Student: Which surface of the target does this nanobody cover?

Tutor: A patch of beta strands, with neighbouring loops and a short piece of helix, on the lipoyl-binding domain of glycine cleavage system H protein from Teredinibacter turnerae. All structures and binding changes here are a model's predictions, not observations.

Student: Here is the target: TVTIGITDHAQEALGDVVFVETPEVGSQVSAGEEAGVVESVKAASDIYSPVTGEVIAVNELLEEAPETVNESPYDEGWFFKVK

And the starting nanobody: QVQLVESGGGLVQPGGSLRLSCAASGFTLDSPGVRALGWFRQAPGQGLEAVAAIFIRAGKIYYADSVKGRFTISRDNSKNTLYLQMNSLRAEDTAVYYCAAMLYDYYRSYYEWDYWGQGTLVTVSS

Folding the sequences together gives this model.
Amino acid sequence: TVTIGITDHAQEALGDVVFVETPEVGSQVSAGEEAGVVESVKAASDIYSPVTGEVIAVNELLEEAPETVNESPYDEGWFFKVK
Amino acid sequence: QVQLVESGGGLVQPGGSLRLSCAASGFTLDSPGVRALGWFRQAPGQGLEAVAAIFIRAGKIYYADSVKGRFTISRDNSKNTLYLQMNSLRAEDTAVYYCAAMLYDYYRSYYEWDYWGQGTLVTVSS
């Protein structure tokens, strides 16, 4: 199982995150392919999956509290999990 | 060629209202290529501040805390124009206001506010 998220440097470059789009649970992602989007007040960035597999979980906290990506990029601010 | 032209700035008393307009050309505001549309401002001696923005993909509207409840961002797709309705104006709202757009570029995966108008001055005189 691989957990997909963002580095501390990348969240600093984006600034205050306002929206994260994740793939749907049960969908298939491919390595190097677009899997979602992060949008902030300053910028937007496509999310690419580093691995191929099935999405088994998405971080539903980000619907209500997308700023979690900035506050805790390595812990609470994960985007989705792939098997 | 993408162009944004602001209008509607001027001198207003505290407590007053203004509506800023941003006429777009070279693209349509409802194009699937538009990721975000926004208003920014810069007060004398200050950095650039995001005031309000429409994030199309998210279906969300952002407002800076300092303007919530007083300012409203909107667009009229038939006129290809973005608006900022500013009510209950205060001296600290004095700034040059800029319209900006974040457009999709097939060759990029990272997007910034790349398209800007020239700005319109709003002065709130006490």

How are the substitutions compared?

Tutor: Each round is judged against the parent, the best design so far. Numbering is sequential along each chain, not by an antibody scheme.

Student: The first round pairs Y62F in the binder's CDR2 with Y110A in CDR3. What happens?

Tutor: Together they are predicted to destabilize the complex. One removes a hydroxyl and the other a whole aromatic ring, but neither parent nor variant is placed reliably on the target, so no lost contact can be blamed.

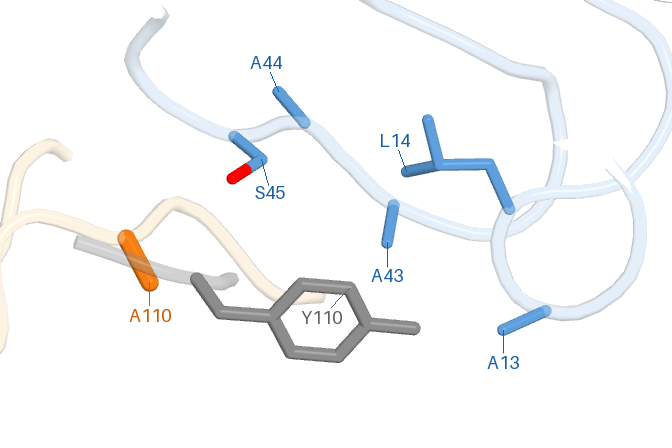
Binder Y110A near target A13, L14 and A43, with the old side chain gray, the new one orange and target residues blue. Each close-up shows one of several predicted models, with close polar atoms joined by dashes; some don't hold up in repeat predictions, and the text doesn't count them.

Student: What about K60F in CDR2?

Tutor: Predicted stability stays about the same. Trading a positive charge for an aromatic ring leaves the binding mode unresolved, and the parent stays.

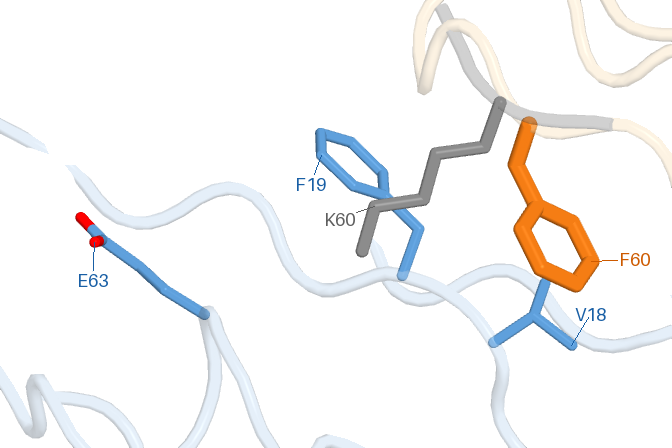
Binder K60F near target V18, F19 and E63.

Student: And S109T in CDR3?

Tutor: It is predicted to be roughly neutral and isn't kept. Threonine retains the hydroxyl and adds a methyl, with still no dependable interface to inspect.

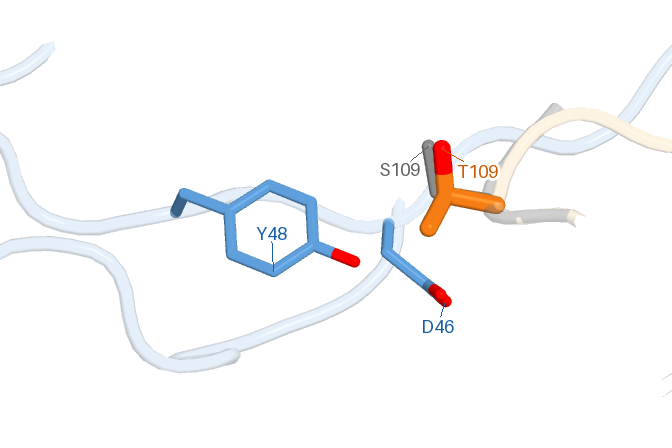
Binder S109T beside target D46 and Y48.

Student: What does Y110F do?

Tutor: It is predicted neither to stabilize nor to destabilize the complex appreciably. Only the hydroxyl goes, the placement remains uncertain, and the parent stands.

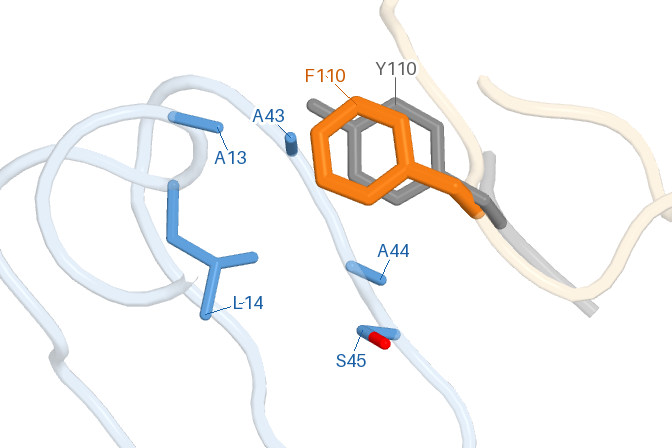
Binder Y110F near target A13, L14 and A43.

Student: How about Y110E with W113F, both in CDR3?

Tutor: That pair is predicted to destabilize the complex and is dropped. One aromatic becomes an acid and another shrinks, but there are no trustworthy contacts to show which matters.

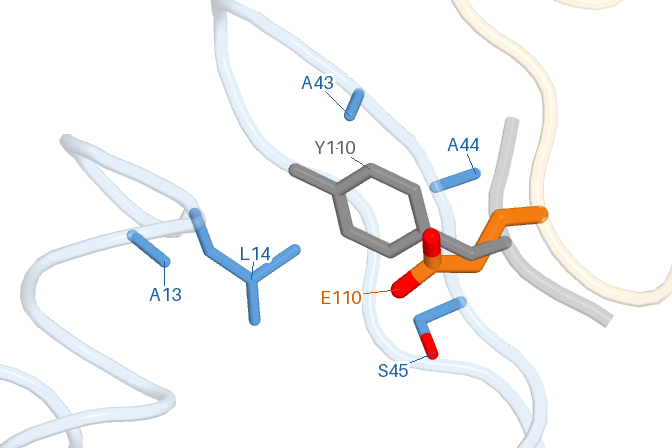
Binder Y110E near target A13, L14 and A43.

Student: And Y110T alone?

Tutor: Little change is predicted, so tyrosine stays. This poorly placed parent seems to tolerate a small polar side chain instead of the ring.

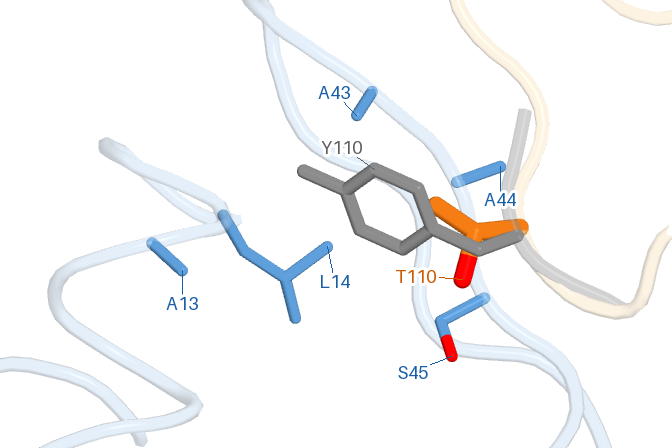
Binder Y110T near target A13, L14 and A43.

Student: What comes of I56L in CDR2?

Tutor: The complex is predicted to be about as stable as before. Leucine just moves the branch point of a hydrophobic side chain, the docking stays unclear, and it isn't adopted.

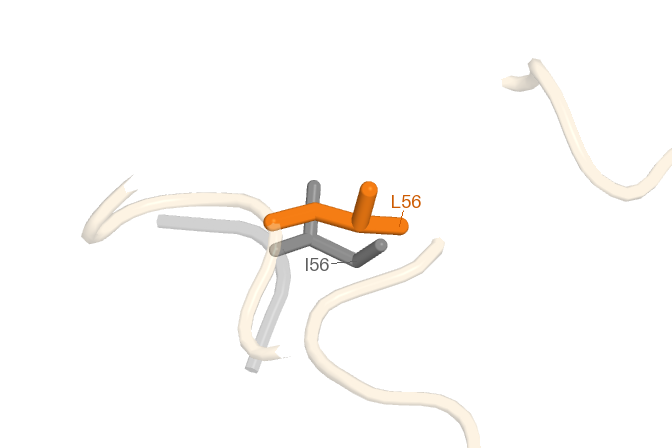
Binder I56L, with no target residue close enough to draw.

Student: And Y62P?

Tutor: Proline is predicted to destabilize the complex, so the starting design remains the parent. Losing the aromatic ring or constraining the backbone could be responsible, though no reliable geometry supports either inference.

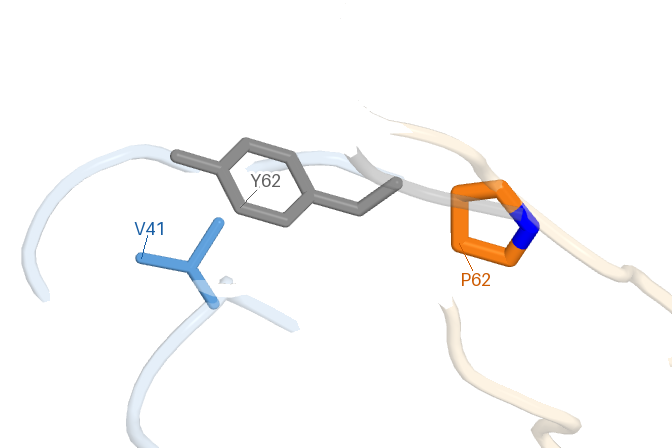
Binder Y62P near target V41.

Student: What about W113Y?

Tutor: This is predicted to stabilize the complex, and it makes the new parent. The nanobody now takes a credible position, with its Y113 against K42 in a target loop. An aromatic ring can lie along lysine's hydrocarbon stem, and tyrosine may fit there better than bulky tryptophan. Phenylalanine appeared only alongside Y110E, so the hydroxyl's value is unknown.

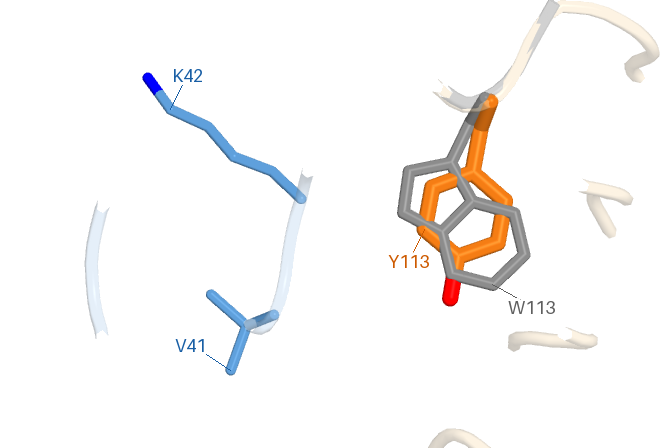
Binder W113Y beside target V41 and K42.

Student: How do M102F and Y111R in CDR3 fare?

Tutor: They are predicted to destabilize the complex severely and are discarded. In the parent, binder M102 rests on target A43 and A44, while binder Y111 makes a backbone-to-backbone hydrogen bond with A44. The variant loses its defined position. A rigid ring may crowd those alanines, or arginine may disturb the backbone pairing.

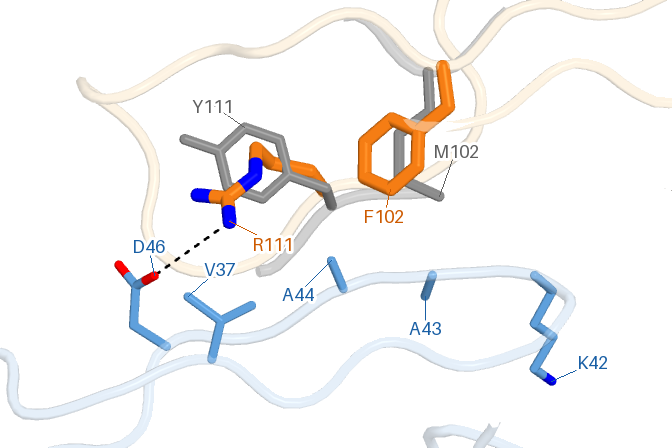
Binder Y111R and M102F near target K42, A43 and A44.

Student: And R57S in CDR2 with Y110R?

Tutor: The prediction is a destabilized complex, so the parent holds. Binder R57 touches target V37 and forms a salt bridge with E21, and binder Y110 leans on target A43. Afterwards the placement is unreliable. Serine cannot supply that salt bridge, but either substitution could carry the cost.

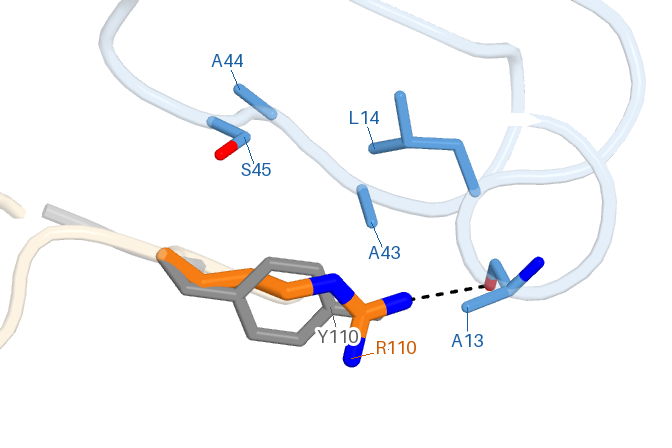
Binder Y110R near target A13, L14 and A43.

Student: What happens with R57K and K60F together?

Tutor: They are predicted to stabilize the complex, and both are carried forward. Binder K57 keeps the contact with target V37 but exchanges the E21 salt bridge for bridges to E34 and D46. Binder position 60 gives up a hydrogen bond to the backbone of target E63 and lays its new ring on V18 and F19, a hydrophobic patch on a target strand. Binder A58 also comes against target E39.

Student: Given K60F's earlier result, does lysine get the credit?

Tutor: Not necessarily. That earlier parent had no settled position, and neither substitution is isolated on this one.

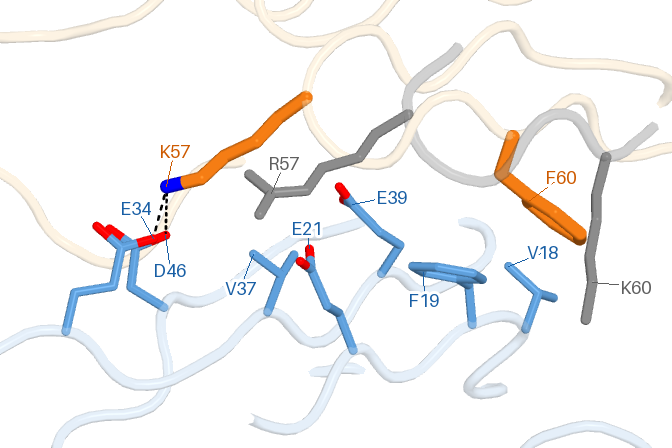
Binder R57K and K60F among target V18, F19, E21, E34, V37 and D46.

Student: What about F55R with A58D, both in CDR2?

Tutor: These are predicted to destabilize the complex greatly, and neither is kept. In the parent, F55 contacts target V18 and E39, and A58 contacts target F19 and E39. The variant has no convincing binding mode. Aspartate beside a glutamate may be repelled, and arginine may be a poor replacement for the ring's packing.

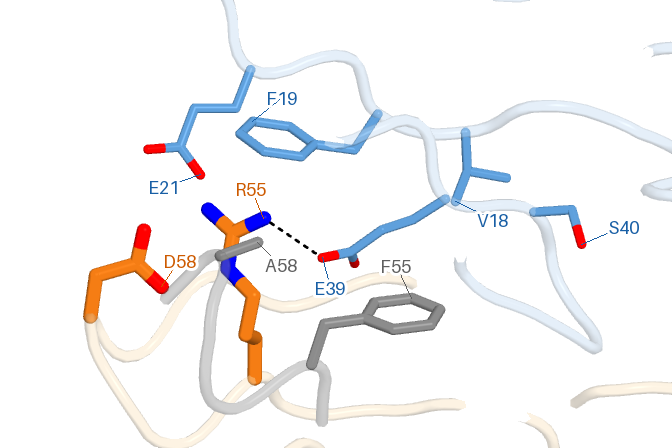
Binder F55R and A58D near target V18, F19, E21 and E39.

Student: And A58T?

Tutor: It is predicted to stabilize the complex strongly and joins the parent. Where alanine touches target F19 and E39, threonine also reaches E21 and V37 and hydrogen-bonds to E39. Its methyl and uncharged hydroxyl plausibly suit a spot that is part hydrophobic, part acidic. The gain comes despite binder R35, in CDR1, losing its salt bridge to target E39.

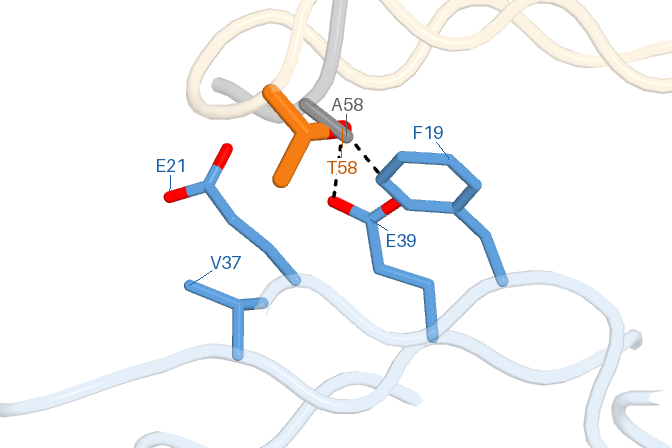
Binder A58T among target F19, E21, V37 and E39.

Student: How does F60K with S109E turn out?

Tutor: The pair is predicted to destabilize the complex, leaving the parent in place. Binder K60 still touches target F19 but loses V18. Packing around F19 shifts too, as binder F55 and Y62 gain contact and T58 loses it. Binder E109 stays against target Y48 but lacks serine's backbone hydrogen bond with D46, perhaps because the two acids repel. Either site could explain the loss.

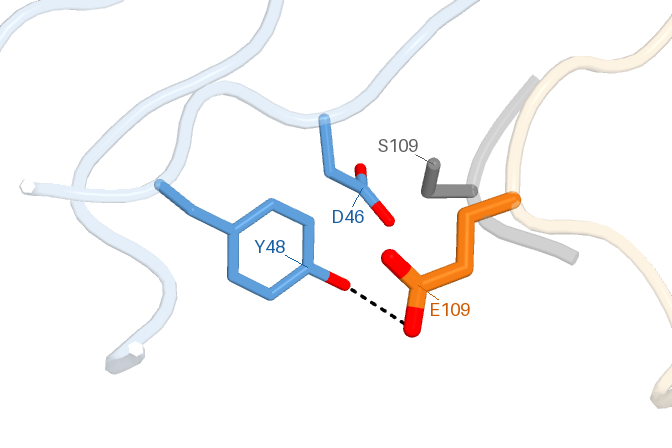
Binder S109E beside target D46 and Y48.

Student: What does Y110F do on this parent?

Tutor: Predicted stability is essentially unchanged, so tyrosine stays. Binder Y110 hydrogen-bonds to the backbone of A13 in the target helix and sits against L14 and A43. Phenylalanine loses that bond but packs against all three, suggesting that the bond adds little or that packing compensates.

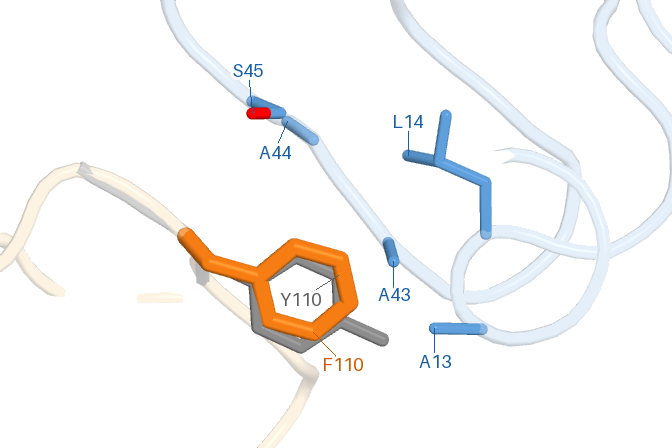
Binder Y110F near target A13, L14 and A43.

Student: Which design is best overall?

Tutor: The one carrying R57K, A58T, K60F and W113Y: QVQLVESGGGLVQPGGSLRLSCAASGFTLDSPGVRALGWFRQAPGQGLEAVAAIFIKTGFIYYADSVKGRFTISRDNSKNTLYLQMNSLRAEDTAVYYCAAMLYDYYRSYYEYDYWGQGTLVTVSS

It is predicted to form a far more stable complex than the starting design, with moderate confidence in the modelled interface.

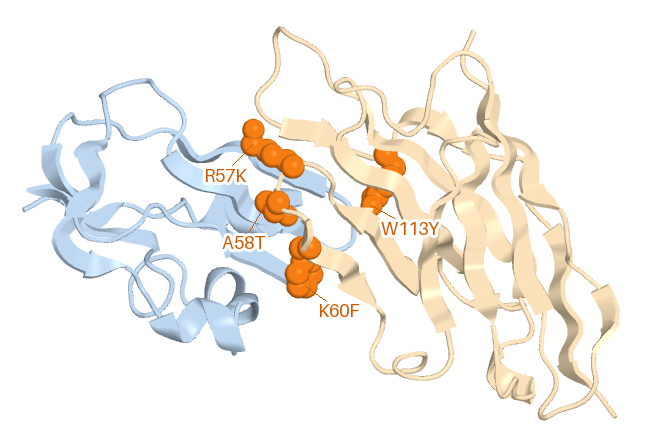
The whole final complex, with the target pale blue, the binder pale orange and side chains that differ from the start as orange spheres.

Student: So what does this target want from a binder?

Tutor: The predictions favor a CDR2 that matches a mixed hydrophobic and acidic surface. The clearest evidence is for threonine at binder position 58, packing among target F19, E21 and V37 and bonding to E39. Lysine at binder 57, near target E34, and phenylalanine at binder 60, over target V18 and F19, are supported as a pair. Binder F55, Y62 and framework A50 add packing, while R35 pairs with target D46.

In CDR3, they favor tyrosine at 113 against target K42. Binder S109 and Y111 pair their backbones with target D46 and A44, M102 covers target A43 and A44, and either tyrosine or phenylalanine serves at binder 110.

They argue against proline at binder 62. With less certainty, since these come only in pairs, they also disfavor acids at 58, 109 or 110, arginine in place of the rings at 55, 110 or 111, serine at 57 and phenylalanine at 102.